User: How can a nanobody grip a patch of β-strands and loops where greasy side chains lie among charges and exposed backbone? The target is a CHRD domain-containing protein from Phanerochaete carnosa.

Target: MSHTAEGTIRAQGPNRFVANFIMPNGQLRSFVASIDPPTDNITTSTATLTWSDDNQLNGQDRYSGTLGADVTITLVRGPTMKGTLQEPVDPTQAIVGNGYWIIS

Starting nanobody: QLQLVESGGGLVQPGGSLRLSCEASGSTSNIVMMAWYRQAPGKQRELVAWINGGGPTKYADSVKGRFTISRDNAKNTVYLQMNSLRPEDTAIYYCAAILEIDDEWDQHWGKGTPVTVSS

Predicted starting complex, target first:
């Protein structure tokens, strides 16, 4: 079974991003992660998180992603994030990183 | 600082309509999203609808086509128009506001307004 939540992805300088999501049950969950190679062109107007099990949304994780007209981030433990970039990236750029979930 | 006050709940028969209101007051400039959630007895709280500060909306599948979220910026008020109500819509409805400060989200909740759909 697949779940979705809405939120945003925001650059925190060229080396980090914060992705904030409000869960269907009202809990806030954020993913804070590094960006390699560095870029601050990762900010979205909106973003959608998709996952299958809530235990995927805690602790440490790694991701791979692409930046183009959209950002797509795929976490090793399963969740994906997708959103439209405020400033599109051309040519398409690959990114990777490590991050962790914060539950509020 | 930020206060959210819901109103418009009540008792209604199946097939009827209600309009919920959520008036925001205080520190409203940092609000990036407002949402309606609901919680029935013994159930987890669930999203009903949200509206982004820029205008986009989203609805839970169970209410699409029946509920409409909207906002009146002049009154700092968000509405939930609920049509074709069903017994399973019975719940306490909560308004939530999401504030963004330094790229971090913080949330505020109203006290809720009860809605009962019963014949």
């Amino acid at each position: 079974m697949s779940h979705t939540a809405e939120g945003t992805i925001r650059a925190q300088g060229p080396n980090r991003f914060v992705a904030n999501f409000i869960m269907p049950n009202g809990q806030l969950r954020s993913f804070v992660a590094s960006i390699d190679p560095p870029t601050d062109n990762i900010t979205t107007s909106t973003a959608t998180l998709t996952w299958s099990d809530d235990n995927q949304l805690n602790g440490q994780d790694r991701y791979s992603g692409t930046l183009g007209a959209d950002v797509t981030i795929t976490l090793v433990r399963g969740p994906t994030m997708k959103g439209t970039l405020q400033e599109p990236v051309d040519p398409t750029q690959a990114i990777v990183g490590n991050g962790y979930w914060i539950i509020s | 600082q930020l206060q959210l006050v819901e109103s418009g709940g009540g008792l209604v028969q199946p097939g009827g309509s209600l309009r919920l209101s959520c008036e925001a007051s205080g520190s409203t400039s940092n609000i990036v999203m407002m949402a309606w959630y609901r919680q029935a007895p013994g159930k987890q709280r669930e999203l009903v609808a949200w509206i982004n500060g820029g205008g986009p909306t989203k609805y839970a599948d169970s209410v699409k086509g029946r509920f409409t979220i909207s906002r009146d910026n002049a009154k700092n008020t968000v509405y939930l128009q609920m049509n074709s109500l069903r017994p399973e819509d019975t719940a306490i409805y909560y308004c939530a506001a999401i504030l963004e400060i330094d790229d971090e989200w913080d949330q505020h909740w109203g006290k809720g307004t009860p809605v009962t759909v019963s014949s």

Advisor: It must cover the greasy parts while offering partners to the polar groups it takes out of water. Every structure and binding outcome here is computed by a model, not measured. Numbering is sequential along each chain, not by an antibody scheme.

User: The binder's Trp105, in CDR3, lies against target Gly7, Thr8, Asn20, Phe21, Ile22 and Leu28. What about tyrosine in its place?

Advisor: That candidate ranks worse, and the model cannot place it reliably. A single ring probably covers too little of this patch.

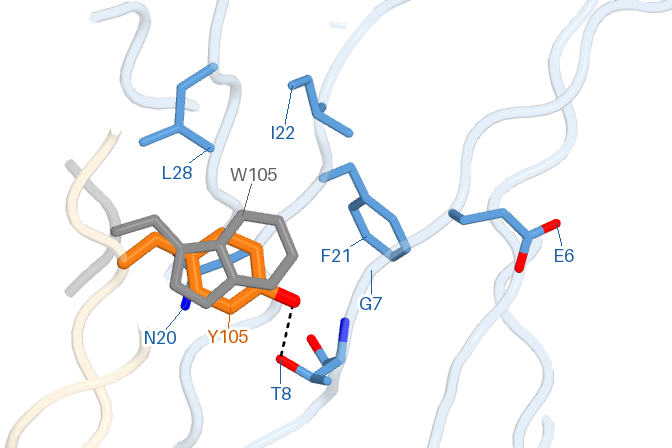
Tyrosine (orange) in place of Trp105 (gray), with target residues including Asn20 and Phe21 in blue. Throughout, dashed lines are the polar contacts of just the one model drawn; the text goes by what most predictions agree on, which may be fewer bonds.

User: And arginine in place of Pro56, a CDR2 residue with no consistent contact?

Advisor: Predicted affinity is higher, so this becomes the working design. Arg56 forms a salt bridge with target Glu6, the likely reason. Binder Trp105 also gains a hydrogen bond to target Thr8, while binder Tyr37 leaves target Ile22.

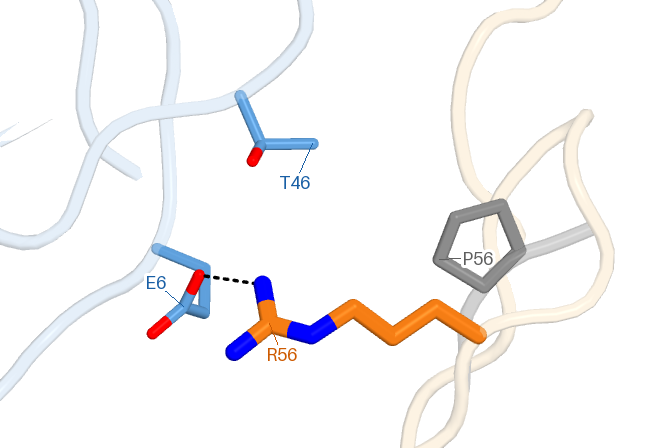
Arginine in place of Pro56, with target Glu6 and Thr46.

User: With Arg56 present, what about tyrosine in place of Trp105, which now has that hydrogen bond too?

Advisor: It ranks far worse, again without a dependable pose. The added salt bridge apparently cannot compensate for losing the indole ring.

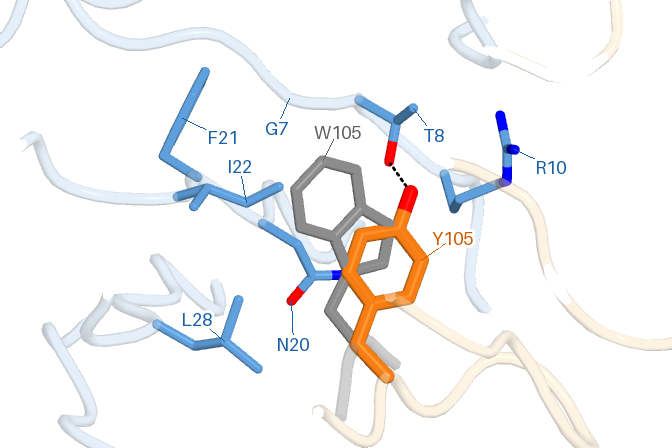
Tyrosine in place of Trp105, with target Thr8, Asn20 and Phe21.

User: Threonine in place of Trp105, plus tyrosine in place of Gln107? That CDR3 glutamine hydrogen-bonds to the target's Gly26 backbone and rests on its Leu28.

Advisor: By the model, this is much less likely to bind. No trustworthy pose emerges. Threonine offers little packing surface, but either replacement could contribute.

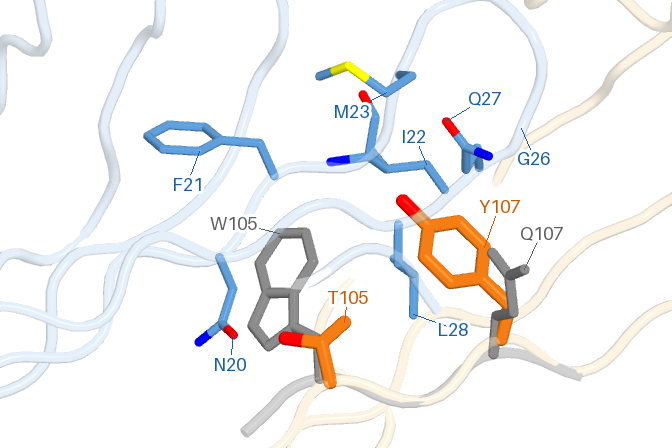
Threonine and tyrosine in place of Trp105 and Gln107, overlaid on the earlier pose, with target Gly26 and Leu28.

User: Leucine in place of Trp105, with arginine in place of Trp50, which leans from CDR2 onto target Glu6?

Advisor: The pair underperforms badly in silico and has no settled placement. Arginine might seem suited to a glutamate neighbour, but removing two indoles probably costs too much packing.

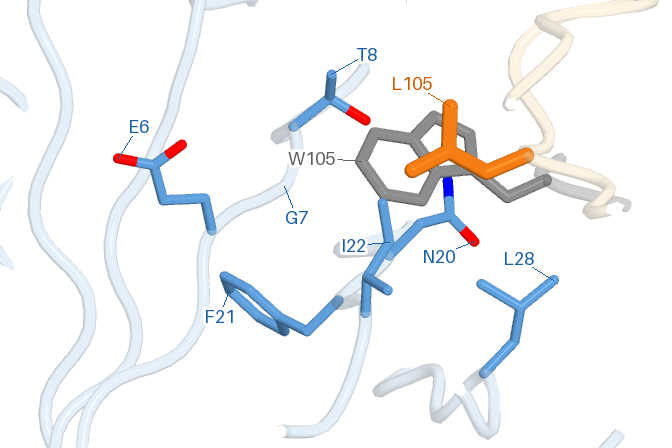
Leucine in place of Trp105, with target Thr8, Phe21 and Ile22.

User: What about arginine in place of Glu100, the CDR3 residue salt-bridged to target Arg10?

Advisor: Predicted affinity is far lower. The geometry is uncertain, but two positive charges would presumably face each other where opposite charges had paired.

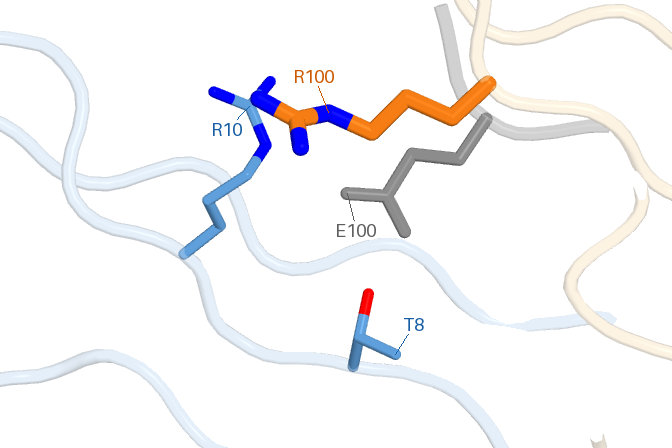
Arginine in place of Glu100, with target Thr8 and Arg10.

User: Phenylalanine in place of Trp105, on the patch around target Phe21?

Advisor: This ranks far worse, with no reliable pose. Aromatic character alone seems insufficient: phenylalanine is smaller and lacks the indole's hydrogen-bond donor.

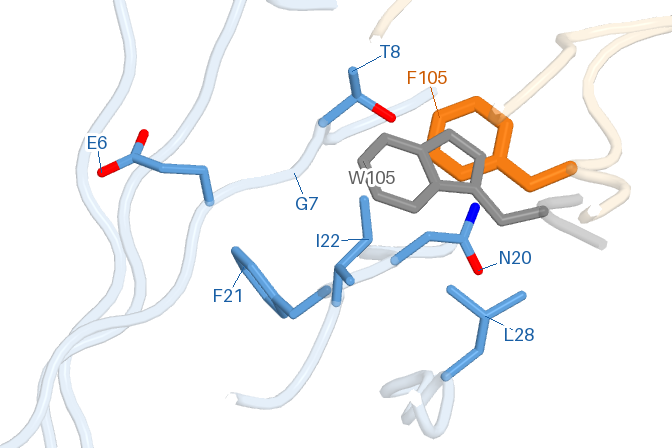
Phenylalanine in place of Trp105, with target Thr8, Asn20 and Phe21.

User: Phenylalanine in place of Ile98, which meets target Ile22 from CDR3, plus tyrosine in place of Gln107, the partner of target Gly26?

Advisor: Binding becomes much less likely, by the model, which finds no convincing arrangement. Added bulk may crowd the interface, though neither ring can be blamed separately.

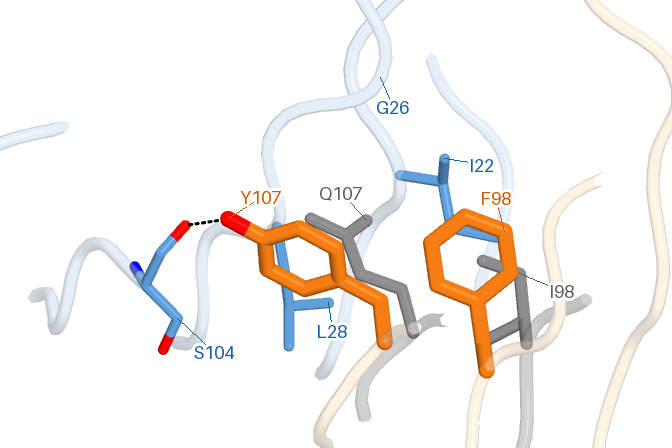
Phenylalanine and tyrosine in place of Ile98 and Gln107, with target Ile22, Gly26 and Leu28.

User: Serine in place of CDR3's Glu104, which grazes target Gln12 and Asn20, with glutamate in place of Trp105?

Advisor: The candidate ranks far below the working design, and its pose is unresolved. Putting a charge where the indole packs is a plausible cause, but the serine's share is unknown.

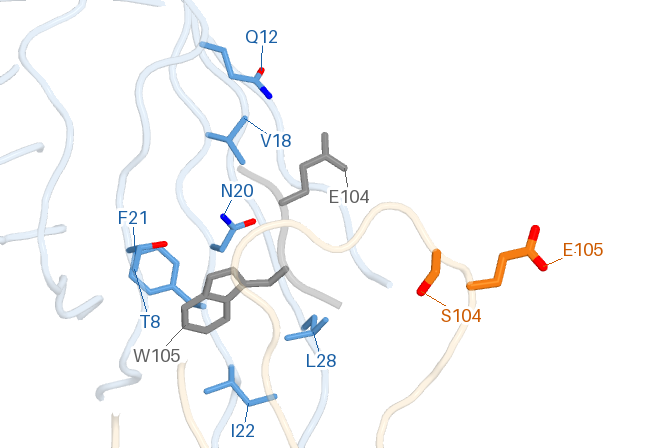
Serine and glutamate in place of Glu104 and Trp105, overlaid on the earlier pose, with target Gln12 and Asn20.

User: Glutamine in place of CDR3's Asp102, which just reaches target Gln12, with valine in place of Trp105?

Advisor: Predicted affinity drops sharply, without a credible pose. Valine is probably too small for the patch, although the two effects cannot be separated.

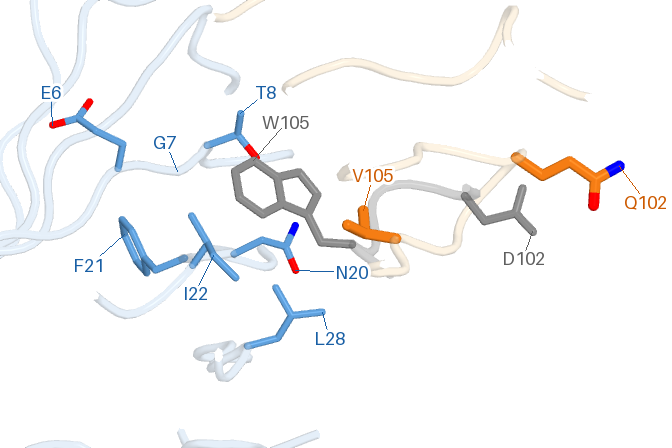
Glutamine and valine in place of Asp102 and Trp105, overlaid on the earlier pose, with target Asn20 and Phe21.

User: Valine in place of Ile98, against target Ile22, and serine in place of CDR3's Asp106, which brushes target Leu28?

Advisor: The modelled interface deteriorates. Val98 hardly reaches target Ile22, and Ser106 stays marginal. Binder Gln107 now meets that isoleucine, but the hydrogen bonds to target Gly26 and Thr8 disappear. Those losses and thinner packing at 98 may explain it.

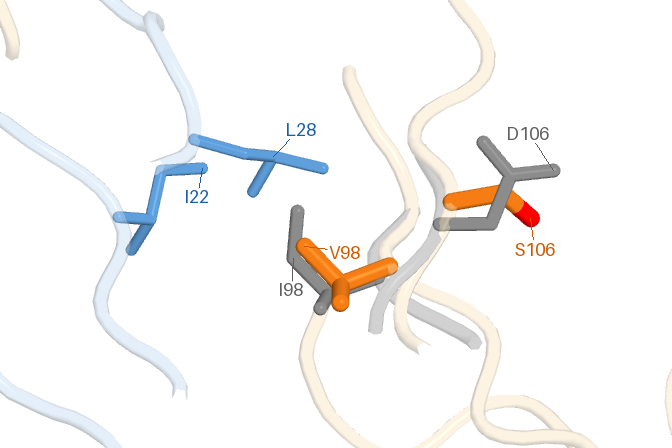
Valine and serine in place of Ile98 and Asp106, with target Ile22 and Leu28.

User: Glutamine in place of Glu100, opposite target Arg10?

Advisor: It underperforms by a wide margin in silico and cannot be placed confidently. Glutamine keeps roughly the same shape, so the negative charge appears to be what matters.

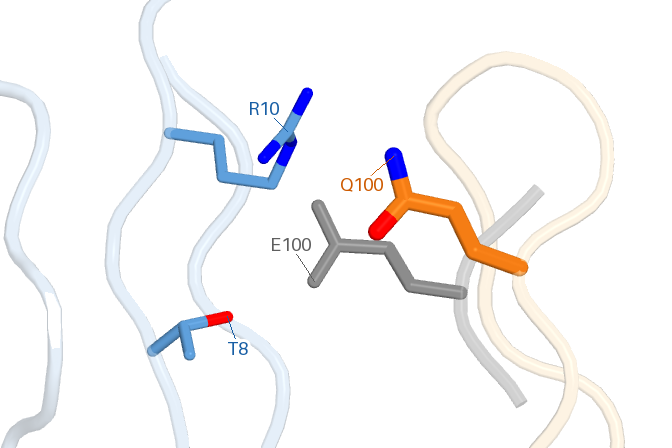
Glutamine in place of Glu100, with target Thr8 and Arg10.

User: Isoleucine in place of Glu104, near target Gln12 and Asn20, and serine in place of Gln107, which contacts target Gly26 and Leu28?

Advisor: Predicted affinity is far higher, and both enter the working design. Ile104 skims target Val18, Asn20, Ser30, Val32 and Ile102. Ser107 still rests on target Leu28 but lacks the backbone hydrogen bond. Binder Asp103 leaves target Arg10, hydrogen-bonding to the target's Gln12 and packing against its Val18. Isoleucine may suit these partly greasy surroundings better than a charge, but its light contacts hardly explain so large a gain, and neither replacement is isolated.

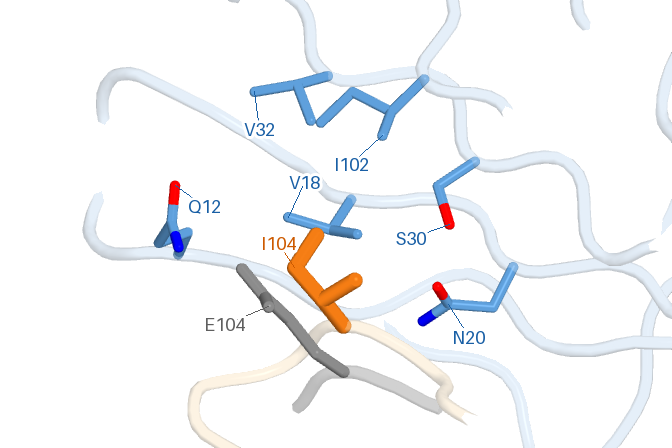
Isoleucine in place of Glu104, with target Val18, Val32 and Ile102.

User: Leucine in place of Asn52, a CDR2 residue in glancing contact with target Thr46?

Advisor: That ranks worse. Leucine makes the same faint contact, so the contacts do not explain the result.

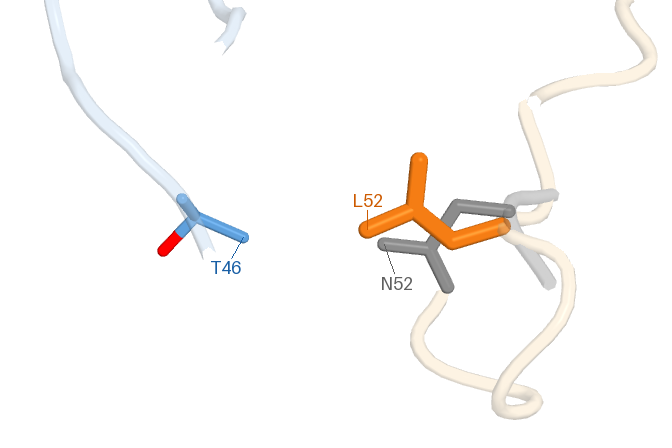
Leucine in place of Asn52, with target Thr46.

User: Alanine in place of CDR3's Asp103, which contacts target Gln12, Val18 and Asn20, plus histidine in place of Asp106, beside target Leu28?

Advisor: The modelled interface improves, and both are kept. Ala103 packs against target Gln12 and Val18, and its backbone still bonds to target Asn20. His106 only grazes target Leu28 and Ser104. Binder Met33 and Trp50 settle onto target Ile22, while binder Tyr37 switches its hydrogen bond from the backbone of target Met23 to that of Gly26. Shedding two carboxylates may let the surfaces fit more easily, with the credit belonging to the pair.

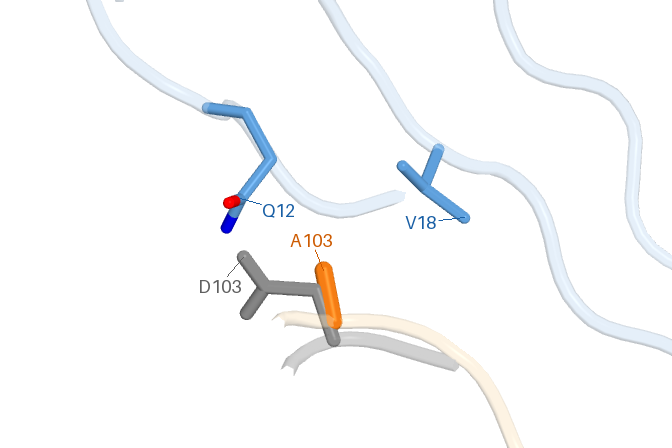
Alanine in place of Asp103, with target Gln12 and Val18.

User: Proline in place of Ser107, which by now only brushes target Leu28?

Advisor: It outperforms the working design in silico and is carried forward. Pro107 sits against target Leu28 and Ser104. Its ring probably adds nonpolar contact and may steady the loop.

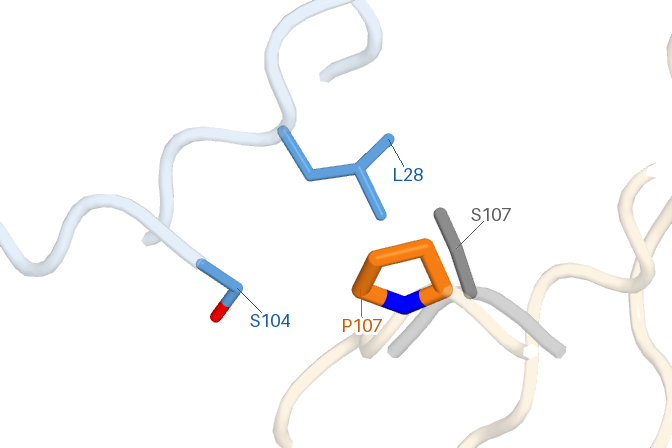
Proline in place of Ser107, with target Leu28 and Ser104.

User: Methionine in place of both Trp50, now on target Glu6 and Ile22, and Ala103, on target Gln12 and Val18?

Advisor: Predicted affinity falls steeply. Met103 adds contact with target Arg10 and Met50 retains target Ile22, but target Glu6 loses both its packing against position 50 and its salt bridge to binder Arg56. Those losses may outweigh the added contacts, though either methionine could be responsible.

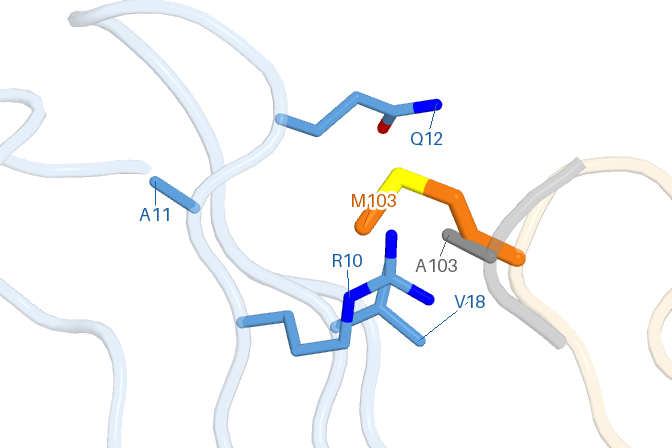
Methionine in place of Ala103, with target Arg10, Gln12 and Val18.

User: Threonine in place of that same Trp50, with valine in place of Trp105? The latter still covers the patch around target Phe21, with backbone hydrogen bonds to target Asn20 and Ser104.

Advisor: The modelled interface deteriorates greatly, and the binder shifts. Thr50 scarcely meets target Glu6, while Val105 packs only against target Asn20 and Leu28. Small branched side chains apparently cannot stand in for both broad rings.

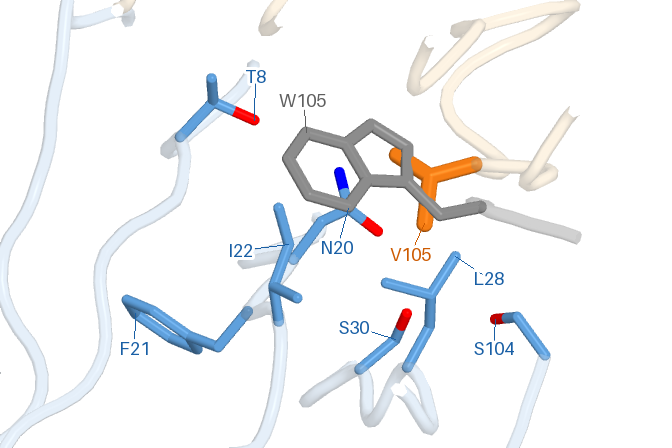
Valine in place of Trp105, with target Asn20, Phe21 and Leu28.

User: Glutamate in place of Asp102, at the fringe of target Gln12?

Advisor: The ranking is essentially unchanged, so the working design keeps aspartate. Glu102 makes no lasting contact, suggesting that an acid's length matters little here.

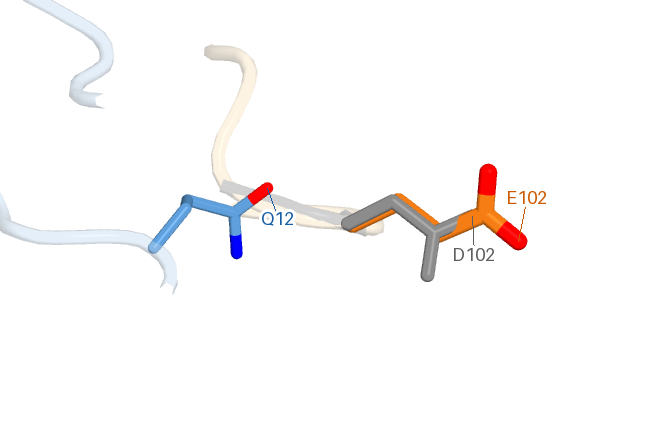
Glutamate in place of Asp102, with target Gln12.

User: Which candidate ranks best overall?

Advisor: The one carrying Arg56, Ala103, Ile104, His106 and Pro107. It ranks far above the start, and its interface is confidently predicted.

Its sequence: QLQLVESGGGLVQPGGSLRLSCEASGSTSNIVMMAWYRQAPGKQRELVAWINGGGRTKYADSVKGRFTISRDNAKNTVYLQMNSLRPEDTAIYYCAAILEIDAIWHPHWGKGTPVTVSS

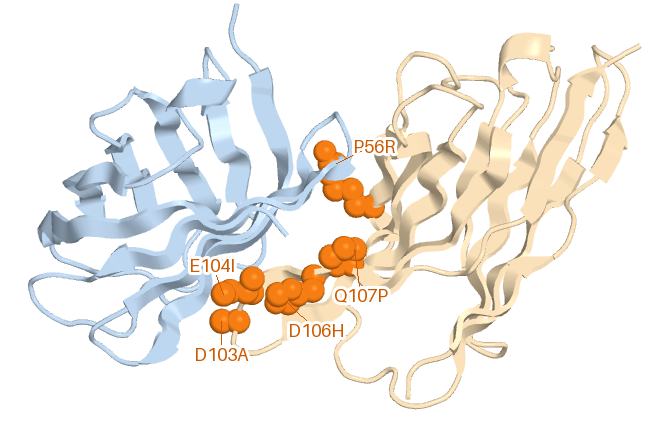
The final complex, with the target pale blue, the binder pale orange and side chains that differ from the start as orange spheres.

User: What does this target want from a binder?

Advisor: The predictions favor tryptophan at binder position 105, spread over target Gly7, Thr8, Asn20, Phe21 and Leu28. They also favor two charge pairs: binder Glu100 with target Arg10, and binder Arg56 with target Glu6. Around these, binder Trp50, Ile98 and Pro107, helped by Met33 and Leu47, cover the surface around target Ile22 and Leu28, while binder Tyr37 bonds to the target backbone. A small residue at 103 and a hydrophobic one at 104 look suitable, though that evidence, like the evidence for positions 50 and 98, comes only from paired replacements.

The predictions argue against smaller side chains at 105, even aromatic ones, against neutralizing or reversing the charge at 100, and against leucine at 52. Every candidate that alters Trp50 or Ile98, or carries tyrosine at 107, also ranks lower.